How can a small helical protein grip a surface where oily side chains lie among charged groups and exposed loop backbone? That is the problem posed by this site on NADPH-dependent 7-cyano-7-deazaguanine reductase from Alphaproteobacteria.

The target sequence: MNKTSVLGKKTQFKSSPLGYKFDKIKNKNVDTAYDIRITVPEFTSICPVTGQPDFATIIIDYVPNVLIVESKSFKLFIQSFRNFGIFHEDVILMIGKALKNSLKPKWIRCIGYFAPRGGIPIDVFWQSSIPPKNIYLPEINTTLLKINR

The starting minibinder, 94 residues long: GFDEPFDPDGDINEQIRFLDRLHQAFSRYLERQRPSDPEEKEIVMDFYRAMFAAMFIIQDIEDDPGNRDLRRRLSERIQLMIRLMNAWLRRQQQ

Predicted complex (target, then binder):
């Protein structure tokens, strides 16, 4: 496999989530409180112990300050986990805190609903703080979020 | 195998690339042989816990690049990962 021929066009820091740097765009509506929801319906990473893929729906909500994550950059970050070994709780915390540190939003939450392996589903919930009261935060229905998006 | 030297005083970007190659190397060893007993599983779990901690330390360094304590803590996590990988490899050679 010749990684140089592919990478010679765009430098591939994104092949791994380690040290990943998001592209960011300016929030044109900094004076308005609002929520941005990013839904990752088919997230996958690798269980370090078994080597088997883990599957999850990840839902991120954030109230932007001056920066919004560029959507292609975020997609590449998510894709970088496909062959990356990481435990369920760790990946949700890592994704949430990576975005928090990069975007410095007014508030952010990262939630992962993992498909069960062996019968016990595990869901992971992390937030930067108590949610703001001055925004509409849509409810989460994981069945609906997996259907026809 | 993976035999690259680690420079604990090296440039942050070189250390990040080293960490990535270290993780990829360990992942390939695990593809050939999965952990089979509790002690082997603990080695794998500890390796990935150290990697997770290192990822967060890297993010903190981005916000405070001159912080020598963060750089020391990153180096310690990477060195722990190297020791755990070597412990894994020694068990596979017995």
């Amino acid at each position: 496999m010749n990684k140089t021929s592919v990478l010679g066009k765009k430098t591939q820091f994104k092949s791994s989530p380690l040290g990943y740097k998001f592209d960011k765009i300016k929030n044109k509506n900094v004076d308005t409180a609002y929520d941005i929801r990013i839904t990752v319906p088919e997230f996958t990473s690798i269980c370090p112990v078994t080597g088997q893929p883990d599957f999850a729906t990840i839902i991120i909500d954030y109230v932007p300050n001056v920066l919004i994550v560029e959507s292609k950059s975020f997609k590449l970050f998510i894709q970088s986990f496909r062959n990356f070994g990481i435990f369920h709780e760790d990946v949700i915390l890592m994704i949430g805190k990576a975005l928090k540190n990069s975007l410095k939003p007014k508030w952010i939450r990262c939630i992962g609903y993992f498909a069960p392996r062996g019968g016990i589903p595990i869901d992971v919930f992390w937030q930067s703080s108590i949610p703001p009261k001055n925004i509409y935060l849509p409810e989460i229905n994981t069945t609906l979020l997996k259907i026809n998006r | 195998g993976f035999d690259e030297p680690f420079d604990p005083d090296g440039d942050i970007n070189e250390q990040i690339r080293f960490l990535d190659r270290l993780h990829q190397a360990f992942s390939r060893y695990l593809e050939r042989q999965r952990p089979s007993d509790p002690e082997e599983k603990e080695i794998v779990m500890d390796f990935y816990r150290a990697m997770f901690a290192a990822m967060f330390i890297i993010q903190d360094i981005e916000d405070d690049p001159g912080n020598r304590d963060l750089r020391r803590r990153l180096s310690e996590r990477i060195q722990l990962m190297i020791r755990l990988m070597n412990a894994w490899l020694r068990r596979q050679q017995q």

Every structure and binding outcome here is computed, and none is measured. Each trial mutates the parent, the best design so far. Residues belong to the binder unless called the target's.

Problem 1. R34, in a loop, hydrogen-bonds to the backbone of target P48, V49 and T50, while K41 on helix 2 grazes target V49. Might the R34K/K41Y variant be expected to bind more poorly?

Solution. Yes, poorer binding is expected, so the parent stays. Y41 rests on target V49, but K34 only leans on target T50. Lysine probably cannot replace arginine's several backbone hydrogen bonds.

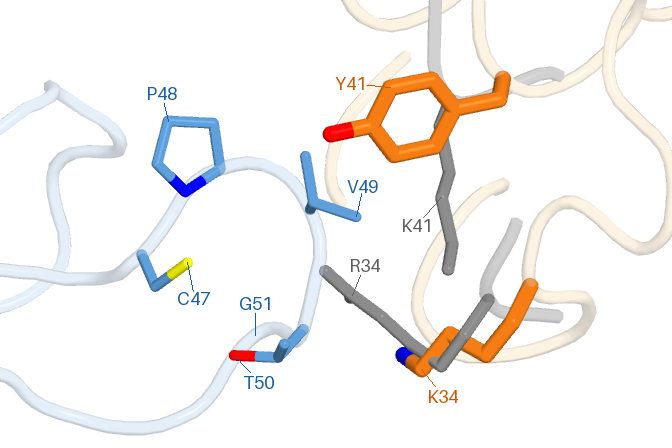
R34K and K41Y beside target C47 to G51, with old side chains gray, new ones orange and target residues blue. Here and below, any dashes link polar atoms that lie close in one sampled model; the text goes by what most predictions agree on, which may be fewer bonds.

Problem 2. On helix 2, F56 covers target L93, M94 and K97, and Q59 touches target A98 and hydrogen-bonds to target N101. Does F56R/Q59K leave predicted affinity intact?

Solution. No, predicted affinity drops sharply, and both mutations are discarded. No reliable bound arrangement emerges. Two new positive charges plausibly suit neither the oily patch nor target K97.

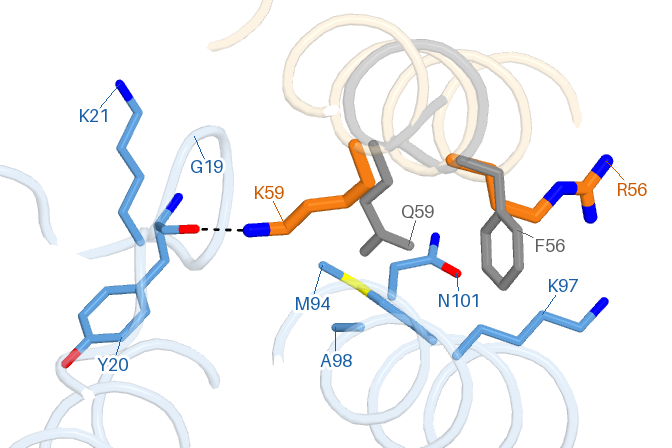
F56R and Q59K near target M94, K97, A98 and N101.

Problem 3. M45 on helix 2 lies against target F87, and Q59 meets target A98 and N101. Does M45R/Q59W weaken or strengthen the modelled grip?

Solution. It strengthens the modelled grip, and this variant becomes the parent. R45 still touches target F87, while W59 spreads across target M94, K97, A98 and N101. The broad ring may more than repay the lost hydrogen bond, though either mutation could contribute.

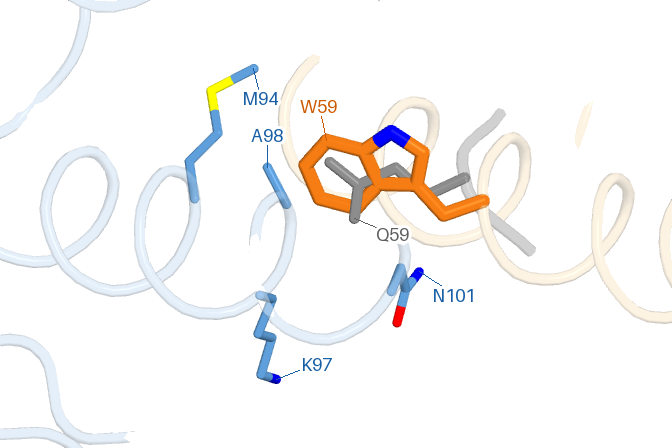
Q59W with target M94, K97, A98 and N101.

Problem 4. R34 hydrogen-bonds to the backbone of target P48, and F52 on helix 2 sits against target D90, L93 and M94. Is R34I/F52E worth synthesizing for tighter binding?

Solution. No, it is predicted to bind far worse. I34 merely brushes target T50, and E52 meets target I86 and D90. Placing two acids together while losing a hydrogen bond likely explains the fall.

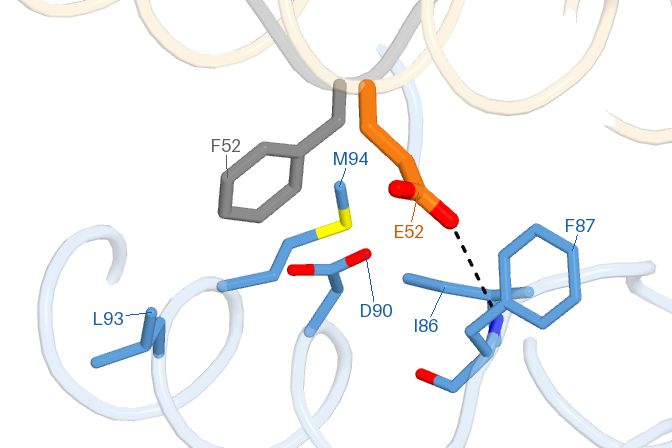
F52E among target I86, D90, L93 and M94.

Problem 5. I16 on helix 1 skims target L18 and G19, while Y48 on helix 2 rests on target P48, G85 and F87. Were the binder to carry I16K/Y48G, how would it fare?

Solution. Far worse than the parent, by prediction. G48 makes no lasting contact, K16 approaches the like-charged target K21, and E62 loses its salt bridge to that lysine. Lost aromatic packing, repulsion and glycine's weak helix preference could all matter.

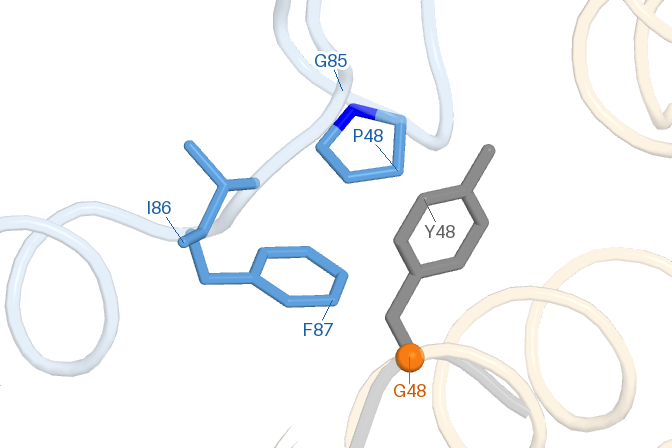
Y48G beside target P48, G85, I86 and F87.

Problem 6. K41 touches target V49, and W59 spans target M94, K97, A98 and N101. Which tag fits K41L/W59T: better, worse or tie?

Solution. Worse, as computed. L41 keeps the contact with target V49, but T59 offers only a hydrogen bond to target N101. Threonine seems too short to cover this stretch of helix.

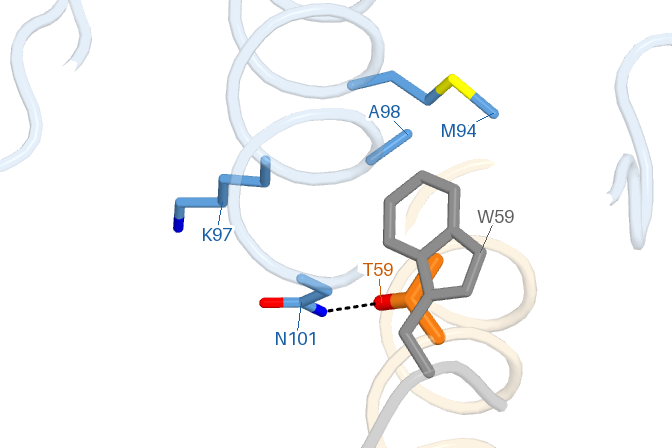
W59T facing target M94, K97, A98 and N101.

Problem 7. H23 on helix 1 leans on target F84, and W59 lies along the target helix from M94 to N101. Might H23F/W59L be expected to bind more poorly?

Solution. Yes, weaker binding is expected. F23 reaches target L18 as well as F84, and L59 retains target K97, A98 and N101 but misses M94. The cost may lie in reduced coverage or in losing histidine's polar ring.

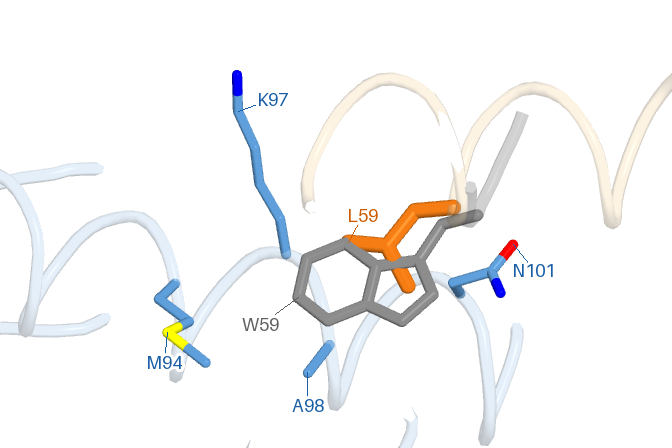
W59L against target M94, K97, A98 and N101.

Problem 8. L30 on helix 1 just reaches target P48, and R45 lies on target F87. Does L30F/R45E preserve predicted affinity?

Solution. No, predicted affinity falls steeply. F30 contacts target P48, V49 and G51, and E45 stays on target F87, but R34 loses its backbone hydrogen bond. The new ring may displace R34, and glutamate may suit an aromatic neighbour less than arginine does.

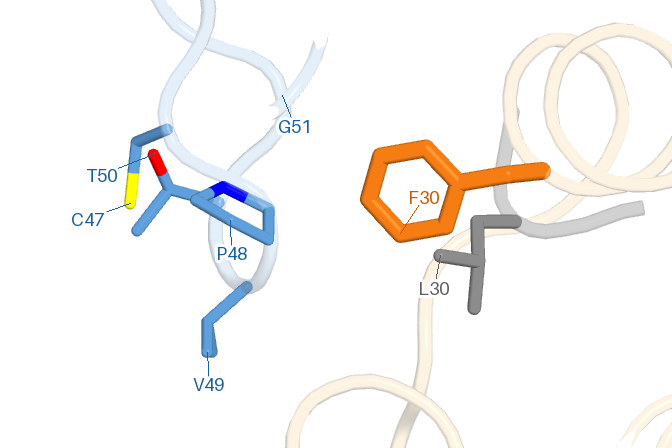
L30F beside target P48, V49 and G51.

Problem 9. P38 on helix 2 has no stable target contact, while W59 covers target M94, K97, A98 and N101. Does P38D/W59M weaken or strengthen the modelled grip?

Solution. Neither: the modelled grip is essentially unchanged, and the parent is kept. D38 stays clear, M59 touches target K97, A98 and N101, and R34 gains a backbone hydrogen bond to target V49. Long, flexible methionine may stand in for tryptophan, unless D38 masks a loss.

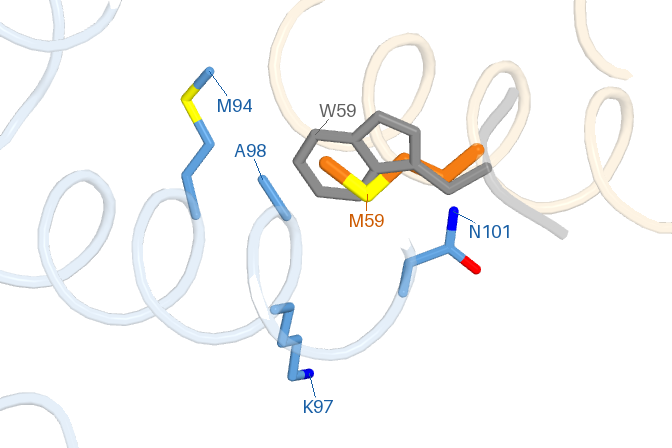
W59M alongside target M94, K97, A98 and N101.

Problem 10. H23 touches target F84, and E62 on helix 2 forms a salt bridge with target K21. Is H23W/E62S worth making if the goal is tighter binding?

Solution. No, it is predicted to bind worse. W23 remains on target F84 without adding partners, and S62 only grazes target N101. The missing salt bridge is a plausible cause.

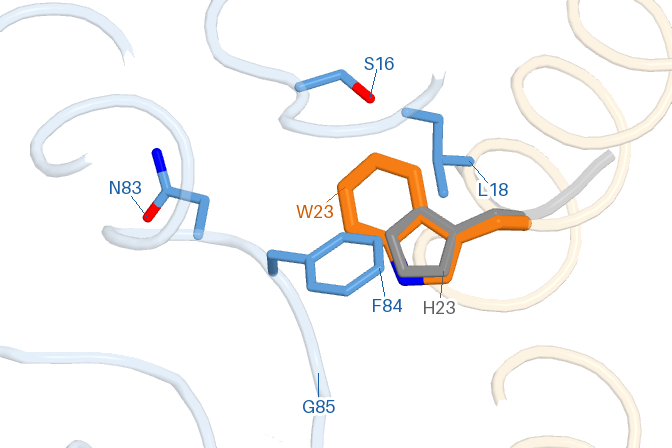
H23W near target L18, F84 and G85.

Problem 11. L19 on helix 1 nestles against target L18, and R45 against target F87. How would a binder carrying L19F/R45M fare?

Solution. It is expected to do worse than the parent. M45 keeps target F87, but F19 scarcely reaches target L18. D20 also loses its hydrogen bond to target S16, and M51 leaves target F84, suggesting that the larger ring disturbs the local fit.

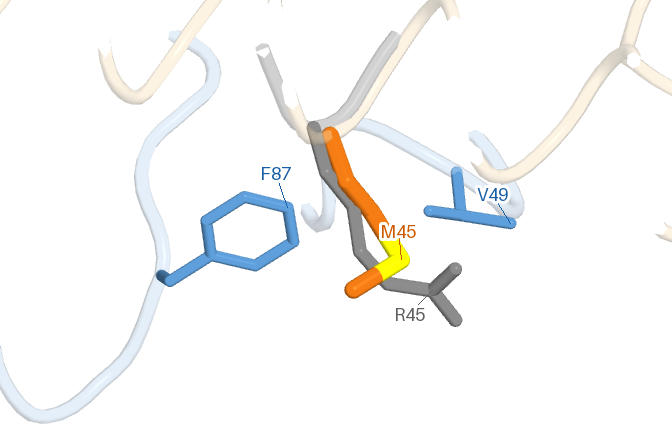
R45M with target V49 and F87.

Problem 12. D20 on helix 1 hydrogen-bonds to target S16, and R45 rests on target F87. Is D20F/R45P better, worse or a tie?

Solution. Far worse in the prediction, which finds no dependable placement for the binder. Phenylalanine cannot make aspartate's hydrogen bond and proline probably distorts helix 2, but there are no contacts to confirm either cause.

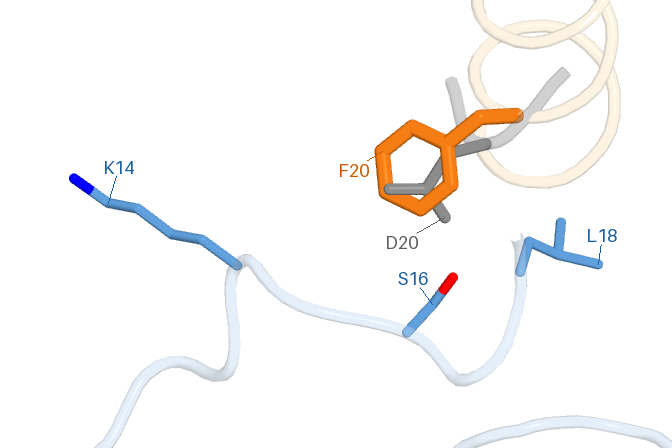
D20F near target K14, S16 and L18.

Problem 13. I16 lightly touches target L18 and G19, and E62 pairs with target K21. Might I16S/E62H be expected to bind less well?

Solution. Yes, poorer binding is expected. Neither new side chain holds on to the target, and D20 loses its bond to target S16. The loss of these polar links probably contributes.

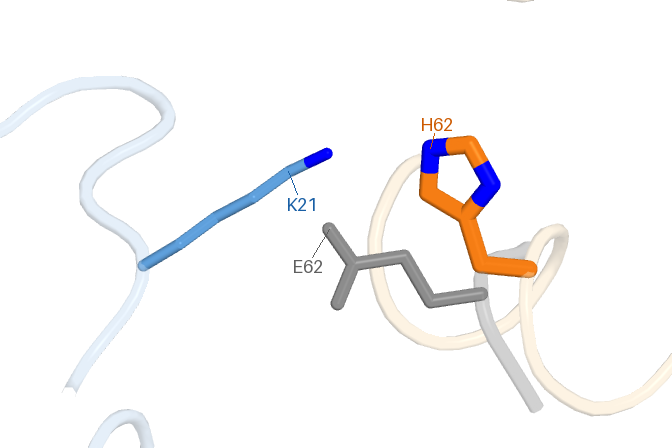
E62H beside target K21.

Problem 14. I16 brushes target L18 and G19, and H23 sits on target F84. Does I16L/H23I leave predicted affinity intact?

Solution. No, predicted affinity drops. The binder shifts, L16 makes no lasting contact, and I23 only skims target L18. A new salt bridge from R49 to target D90 apparently cannot repay the lost packing on target F84 and the broken bond from D20 to target S16.

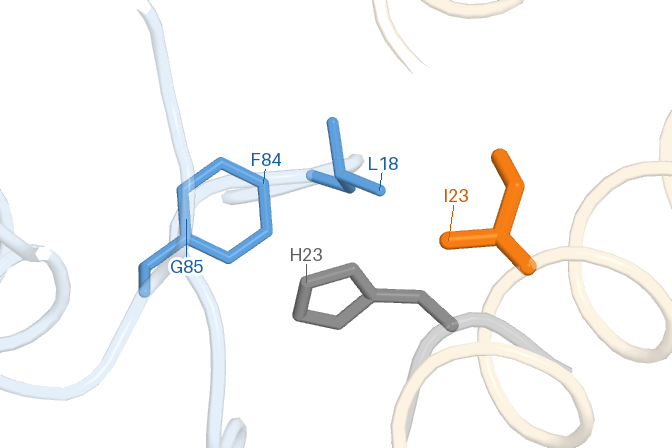
H23I near target L18, F84 and G85.

Problem 15. N13 on helix 1 has no consistent target partner, while F52 lies against target D90, L93 and M94. Does N13D/F52I weaken or strengthen the modelled grip?

Solution. It greatly strengthens the modelled grip, and this variant becomes the parent. D13 forms a salt bridge with target K21, I52 fits against target I86, D90 and M94, and E62 gains a hydrogen bond to target N101. Both charge pairing and compact packing may help, but their shares cannot be separated.

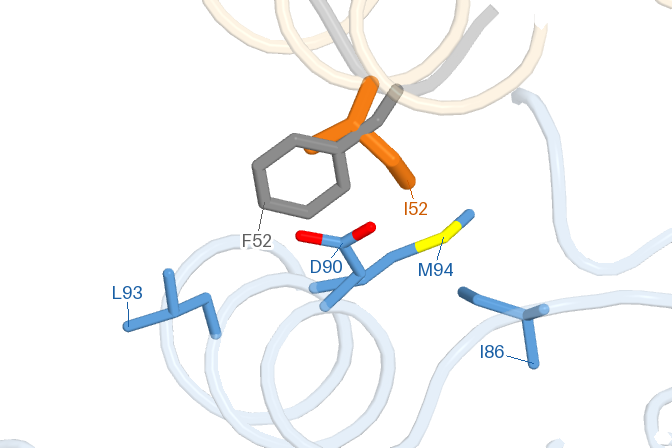
F52I among target I86, D90, L93 and M94.

The best design overall carries N13D, M45R, F52I and Q59W, and is predicted to bind far better than the start, with a confidently modelled interface.

Its sequence: GFDEPFDPDGDIDEQIRFLDRLHQAFSRYLERQRPSDPEEKEIVRDFYRAMIAAMFIIWDIEDDPGNRDLRRRLSERIQLMIRLMNAWLRRQQQ

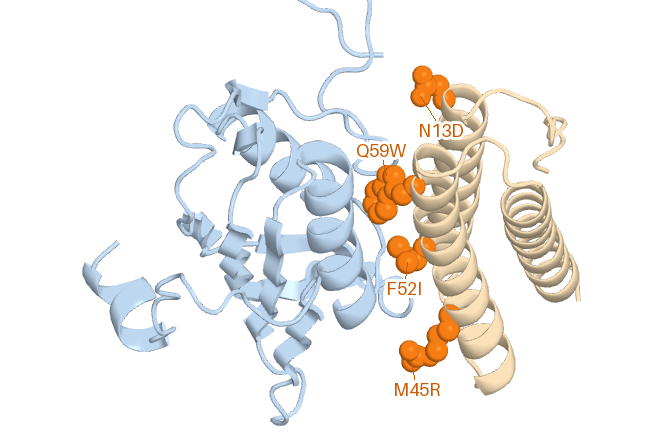
The whole final complex, with the target pale blue, the binder pale orange and side chains that differ from the start as orange spheres.

What, then, does this target want? Since the mutations come in pairs, each preference is an inference. Along helix 2, the predictions favor a largely hydrophobic face: tyrosine at 48 over the target loops, isoleucine at 52, phenylalanine at 56, and tryptophan or perhaps methionine at 59 against the target helix. They also favor arginine at 45 beside target F87, leucine at 19 against target L18 and histidine at 23 against target F84.

Around that face, they favor well-matched polar groups: arginine at 34 for the target's loop backbone, aspartate at 20 for target S16, aspartate at 13 for target K21, and glutamate at 62. They disfavor an acid beside target D90, positive charges at 16 or at 56 and 59 together, glycine at 48, proline at 45, and larger aromatic rings at 19, 20, 23 or 30, even where those rings add contacts.